Designing a minibinder for a Streptomyces methyltransferase

The target is methyltransferase type 11 from Streptomyces, possibly a single domain of it: MSLAESWDRYAVGSKPRRTVNAKGDTTWLNWTQYADHGPNESVLGPVAGRRVLELGSGSGSNLAHLVTLGATGRGVDIAPARETVARECWGHLPGLEFRTAEATTFLSETDETFDVVLSIFGAVWFVDPDTLLPLIRSRMAPGGILAFSHLPPGSQGPKPGKAGLRHDRTPDEWGRILTGHGFSDVRVSLIDPPEGKAVGTMLVRALAT

The starting binder has 66 residues: MDYDEVFNDSLDRLEEALEENGGDEEAIAEVLEELFDEIKEKLPDDESETQFDMLFAYAVYYKARQ

Backbone model:
């Protein structure tokens, strides 16, 4: 039994996302770990008529919101149970497709191109950017938008002596890394935590050159 | 409890399990289930969900790099 198959049992028992947010919206995009907090989809610019890829699409809620705004959406997640839940929740939306795959494998094998790529607390944080970013860039139209979010560095950063898998990067590091892989106009936002919370969210946006 | 404290504690425990038992996927799945149950008790649903996603992804990418 694979780790993904074992995790599927547990993931099926997870509580669903709320059906309505604090603003009364029935669909929304959330860049942060906190409910009702942070910027919305406007970070991505207009999405109507655009081809959108989400890496680590989870239950599909963020991508589904973009499709309700007129995008064509492809969601990729490594866990099969995520695809199952996403299809149950959002399979009624035309132009939205979900797929189980590891992000680098999907990007290597697909011949599709995208105008927008996003990742929310997902693969961009864990995968070596020298491996992942060229693959992302190769599937993006020029002038397209890459946006992703994860925990900021420095508040309680990686423990000393732990190798490899915690890719905490500063705003300056992301600027250099992205510029080195065919992106420009790199903007890094440090979203403050809501009242009573200690750690915020890093949001990065760049244009495919 | 602080989001960051919960995550770093959980990730340290997962890393230790992966280093000891990374070839035993059932053992790792049991560790993840235990961590997820504990996280649910400590954090609101939206915060918990992001940690579930990150911890699971971490375990998968750790195994892929072995």
């Amino acid at each position: 039994m694979s780790l993904a198959e074992s995790w599927d049992r547990y993931a099926v028992g997870s509580k669903p996302r709320r059906t309505v947010n604090a603003k009364g919206d029935t669909t929304w995009l959330n860049w942060t770990q906190y409910a009702d907090h942070g910027p919305n989809e406007s970070v991505l610019g207009p999405v109507a008529g655009r081809r959108v890829l989400e890496l680590g699409s989870g239950s599909g809620s963020n991508l589904a919101h973009l499709v309700t705004l007129g995008a064509t959406g492809r969601g990729v997640d490594i866990a099969p149970a995520r695809e199952t839940v996403a299809r149950e929740c959002w399979g009624h939306l035309p132009g939205l497709e979900f797929r189980t795959a590891e992000a680098t494998t999907f990007l290597s094998e697909t011949d599709e191109t995208f105008d927008v790529v996003l990742s929310i607390f997902g693969a961009v944080w864990f995968v070596d950017p020298d491996t992942l970013l060229p693959l992302i860039r190769s599937r993006m139209a020029p002038g397209g938008i890459l946006a992703f979010s994860h925990l900021p560095p420095g508040s309680q950063g990686p423990k000393p002596g732990k190798a490899g898998l915690r890719h905490d990067r500063t705003p300056d590091e992301w600027g250099r890394i992205l510029t080195g892989h065919g992106f420009s106009d790199v903007r890094v936002s440090l979203i403050d935590p809501p009242e009573g919370k200690a750690v915020g969210t890093m949001l990065v946006r760049a244009l495919a050159t | 409890m602080d989001y960051d404290e919960v995550f770093n504690d959980s990730l340290d425990r997962l890393e230790e399990a992966l280093e000891e038992n990374g070839g035993d996927e059932e053992a790792i799945a049991e560790v993840l289930e235990e961590l997820f149950d504990e996280i649910k008790e400590k954090l609101p649903d939206d915060e918990s969900e992001t940690q579930f996603d990150m911890l699971f992804a971490y375990a998968v990418y750790y195994k892929a790099r072995q």

All structures and outcomes here are computed predictions, with no experimental check.

What happens when the starting binder receives K40Q+Y62Q? It ranks better and becomes the parent, the design that further mutations build on. In helix 2, position 40 trades a light touch on target G13 for one on K15. In helix 3, Y62 lies against target L165, whereas glutamine has no lasting partner. Binder N8 gains a hydrogen bond to the backbone of target S155. The benefit may be indirect, and neither mutation can take sole credit.

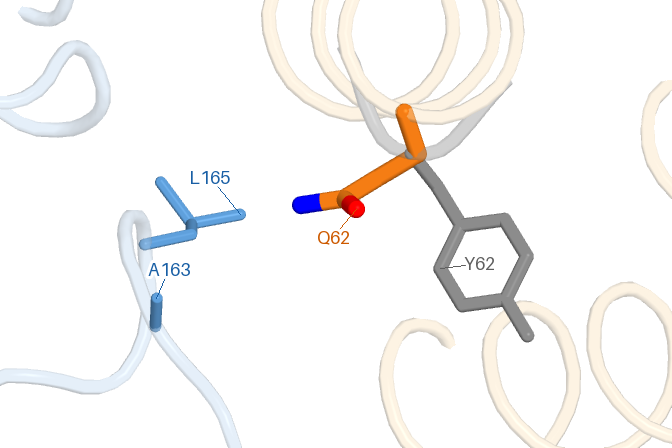
Y62Q is shown near target A163 and L165, with the old side chain gray, the new one orange and target residues blue. The close-ups each come from a single predicted structure, whose polar contacts are dashed; the text counts only contacts that most of the models share.

How does Y58E fare in helix 3? It ranks worse and is dropped. The tyrosine rests on target L165, while glutamate only grazes target F126. A charged side chain probably suits this hydrophobic patch less than an aromatic ring does.

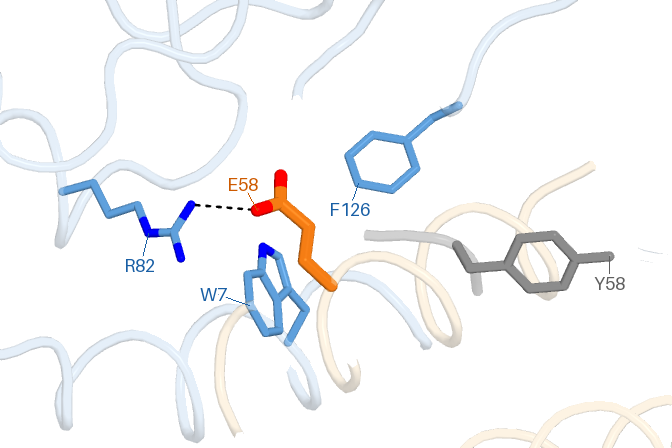
Y58E is shown near target W7, R82 and F126, with the old binder laid onto the new pose.

What does D46R+A59Q do in helix 3? The pair is predicted to be very harmful. D46 forms a salt bridge with target R18 and touches A35, but arginine keeps neither contact. Position 59 goes from brushing target L3 to packing against L165, and the binder shifts. Charge repulsion near R18 is a plausible cause, though the two mutations are not separated.

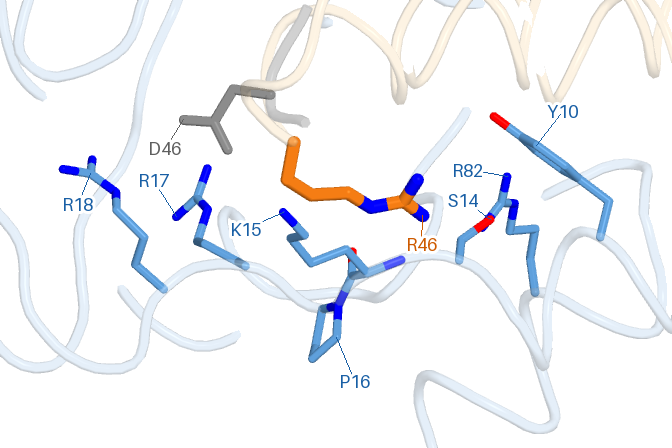
D46R is shown near target Y10, K15, R17, R18 and R82.

Does L18F in helix 1 change the ranking? It is predicted to be harmless, ranking about level with the parent, which stays. Neither leucine nor phenylalanine makes a stable contact with the target, so the ring adds no direct interaction.

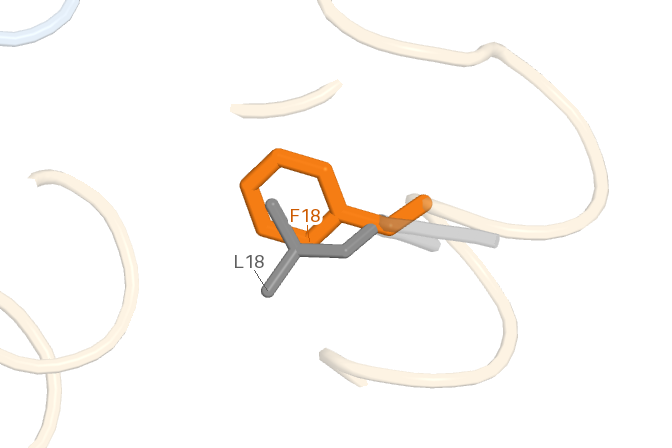
L18F is shown with no target residue close enough to draw.

What comes of L11Q+E33Q? This design ranks worse. In helix 1, L11 packs against target R166, while glutamine merely skims G164 and L165. In helix 2, position 33 gives up target M1 and a salt bridge with R9 for hydrogen bonds to S6. These may not repay the lost packing and charge pairing, but the cost cannot be assigned to either mutation.

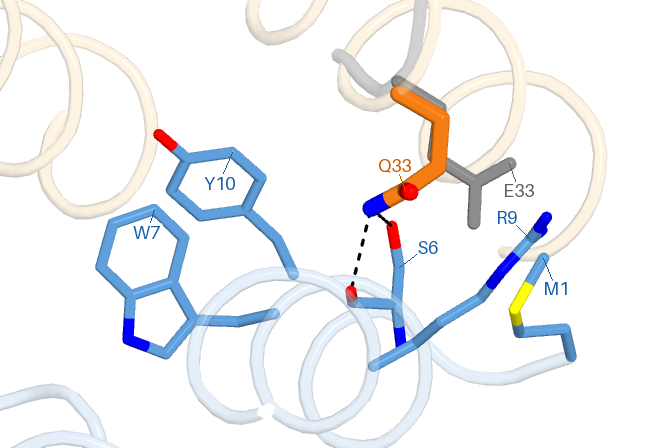
E33Q is shown near target M1, S6, W7, R9 and Y10.

How does the binder respond to Y3V in helix 1? It ranks far worse. The tyrosine spans target Q33, F121 and L151, whereas valine meets only Y34. Binder N8 also loses target S155 and Q156. A short, branched side chain seems unable to fill the space the ring occupies.

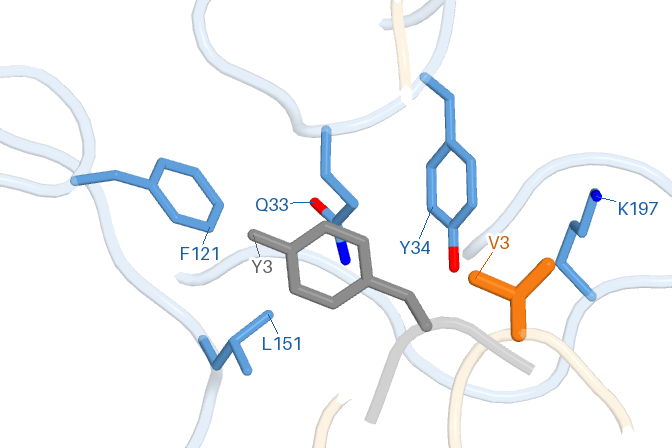
Y3V is shown near target Q33, Y34, F121, L151 and K197.

What is the effect of D12K, also in helix 1? The mutation is predicted to be harmful. D12 makes salt bridges with target K159 and R166. Lysine finds no lasting partner and the binder moves, as might be expected when a positive charge faces two others.

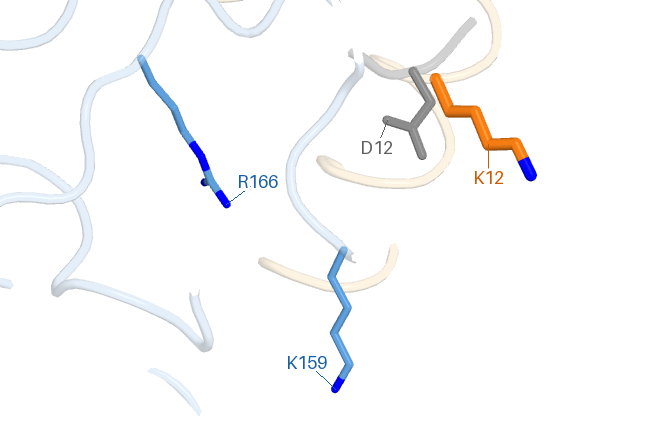
D12K is shown near target K159 and R166.

Where does E49D in helix 3 leave the design? It ranks below the parent. E49 forms a salt bridge with target R82, but aspartate only brushes R82 and K15. The charge is unchanged, so the likely problem is reach, since aspartate is one methylene shorter.

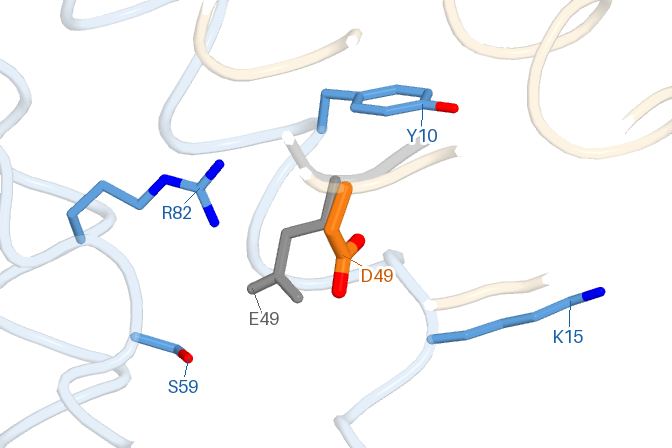
E49D is shown near target Y10, K15, S59 and R82.

What about D53S, one turn along the same helix? It is predicted to be helpful and joins the parent. A salt bridge with target R82 becomes a hydrogen bond, while binder E47 gains a backbone hydrogen bond with target Q33 and binder T50 packs against that residue. With binder E49 already pairing with R82, a second acid may be unnecessary, and the smaller serine may let the helix settle.

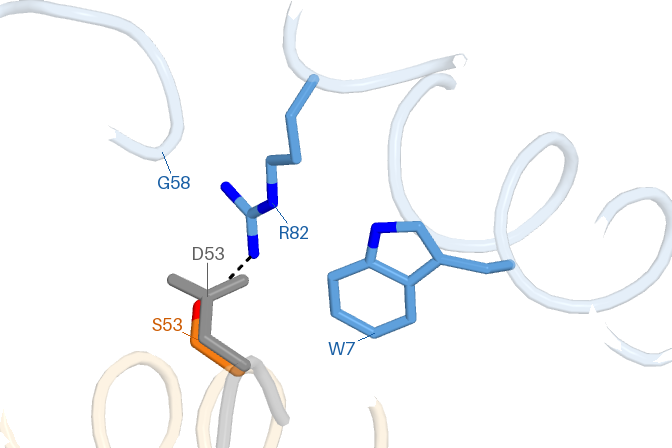
D53S is shown near target W7, G58 and R82.

How does D4L in helix 1 compare with this parent? It ranks better and is carried forward. Both side chains lie against target S155 and V199, but leucine probably suits the nonpolar valine better and avoids the cost of shielding a charge from water. Nearby, binder F7 picks up target Q156.

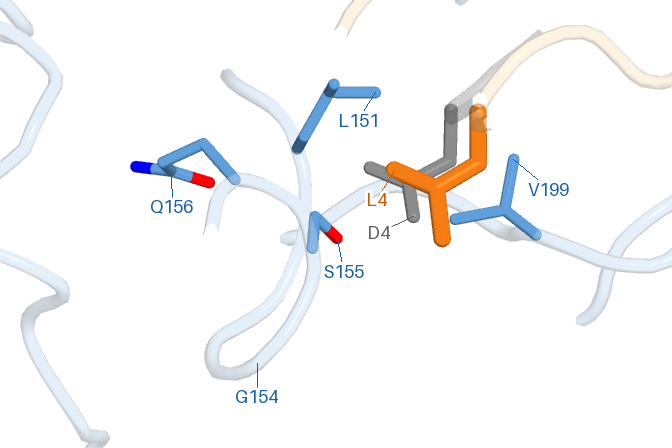
D4L is shown near target L151, S155, Q156 and V199.

What does E49D+V60M bring to helix 3? The design ranks far worse. Position 49 again loses its salt bridge with target R82, making a backbone hydrogen bond with Y10 instead. Methionine at 60 touches target L3 and I78, just as valine does. E49D alone was harmful on an earlier parent and probably contributes, but the share due to V60M is unknown.

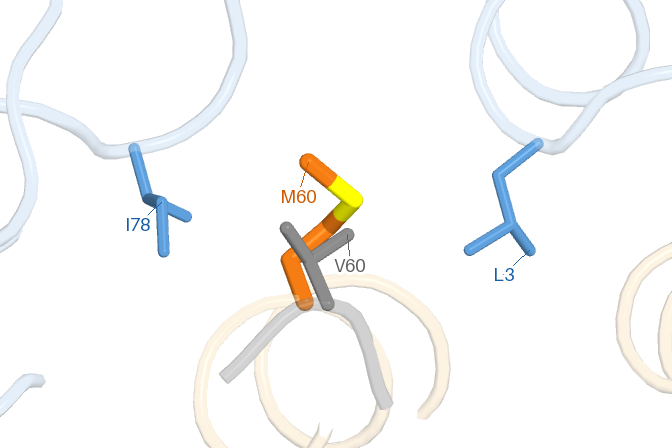
V60M is shown near target L3 and I78.

How does L18F fare on the present parent? This time it is predicted to be very harmful. Position 18 still has no stable target contact, although binder F7 loses target Q156 and binder N8 loses its hydrogen bond to S155. The ring might disturb the binder's own packing, but the contacts do not explain why the two rounds differ.

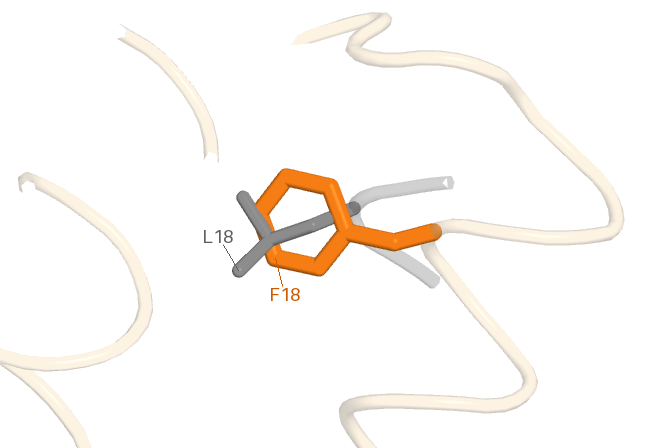
L18F is shown with no target residue near enough to appear.

What follows from A57T+V60M in helix 3? The pair ranks worse. Threonine keeps alanine's contact with target F126 and adds a hydrogen bond to R82, while methionine holds target I78 but loses L3. An extra hydrogen bond evidently does not guarantee a better ranking. V60M is never tried alone, so either mutation could be responsible.

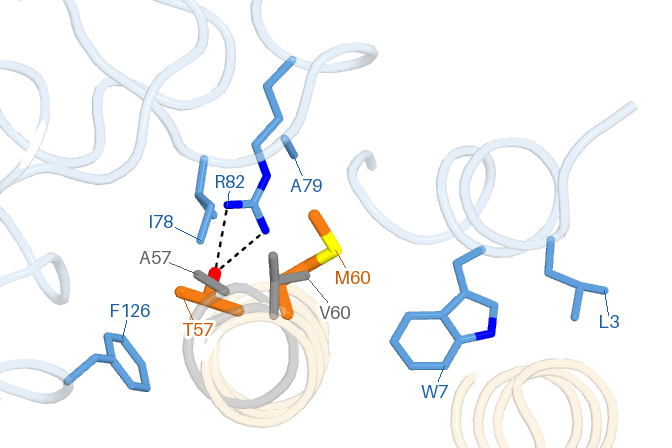
A57T+V60M is shown near target L3, W7, I78, A79, R82 and F126.

Does E16D in helix 1 make a difference? It is predicted to be harmful, although neither side chain has a lasting target contact. Elsewhere, binder M54 loses target L165. The contacts offer no clear cause, but aspartate generally favors helices less than glutamate does.

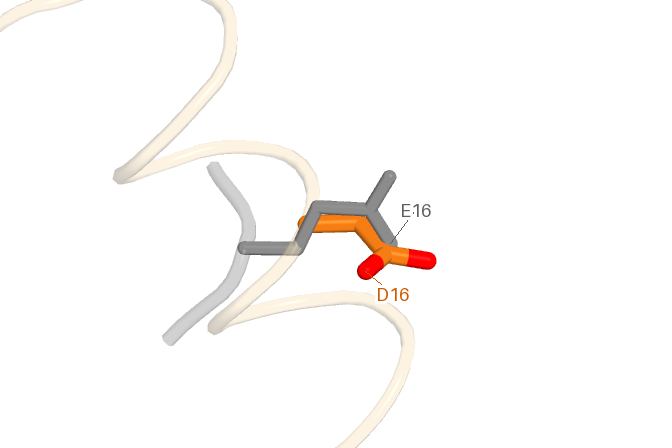
E16D is shown with no target residue within drawing range.

What does Y58E do on the present parent? It ranks far worse. Tyrosine packs against target F126 and L165, while glutamate keeps only F126 and the binder shifts. Both rounds with this mutation lose the contact between position 58 and L165, suggesting that the patch needs a large, largely nonpolar side chain.

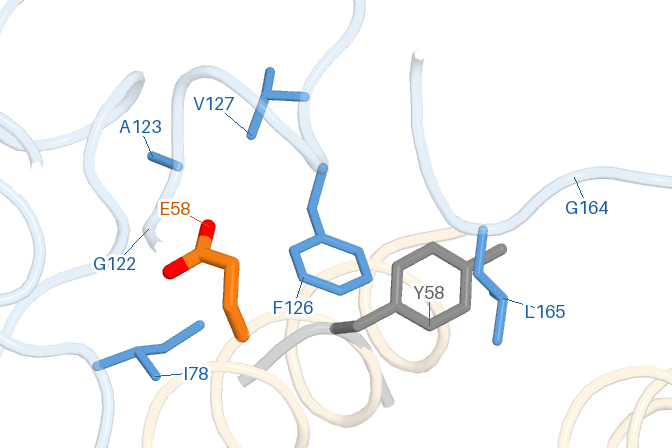
Y58E is shown near target I78, F126, V127, G164 and L165.

The best design carries D4L+K40Q+D53S+Y62Q and ranks far better than the start, with a confidently predicted interface. Its sequence is: MDYLEVFNDSLDRLEEALEENGGDEEAIAEVLEELFDEIQEKLPDDESETQFSMLFAYAVYQKARQ

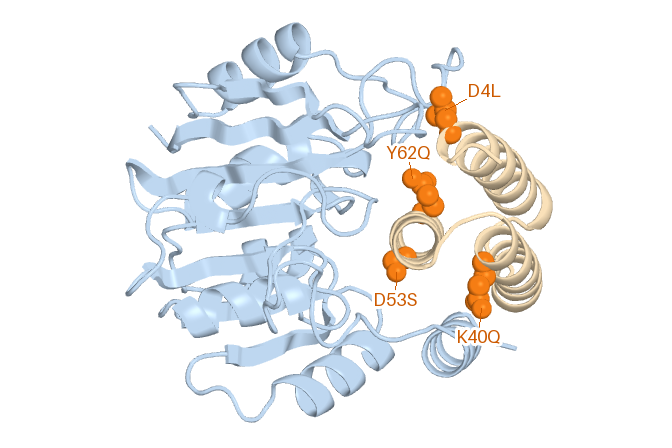
The final complex is shown with the target pale blue, the binder pale orange and the side chains that differ from the start as orange spheres.

The predictions favor a binder that covers the target's hydrophobic patches with well-fitting side chains. Binder position 3 prefers its aromatic ring against target Q33, L151 and V199, with leucine beside it at 4, and position 58 prefers tyrosine against target F126 and L165. Binder F7, M54, F52 and F56 complete the packing around target W125, F121 and W7, although these positions were not varied.

Around that packing, the predictions favor acids facing the target's basic residues: binder D12 for target K159 and R166, and the longer glutamate at binder 49 for target R82, supported by a small, neutral serine at 53. Evidence from paired mutations more tentatively supports glutamine at binder 40 and 62, and keeping L11, E33, D46 and V60. The predictions argue against shrinking the ring at binder 3, placing an acid at 58, reversing the charge at 12 or shortening the acid at 49. Even binder positions 16 and 18, which lack stable target contacts, cannot be assumed free to change.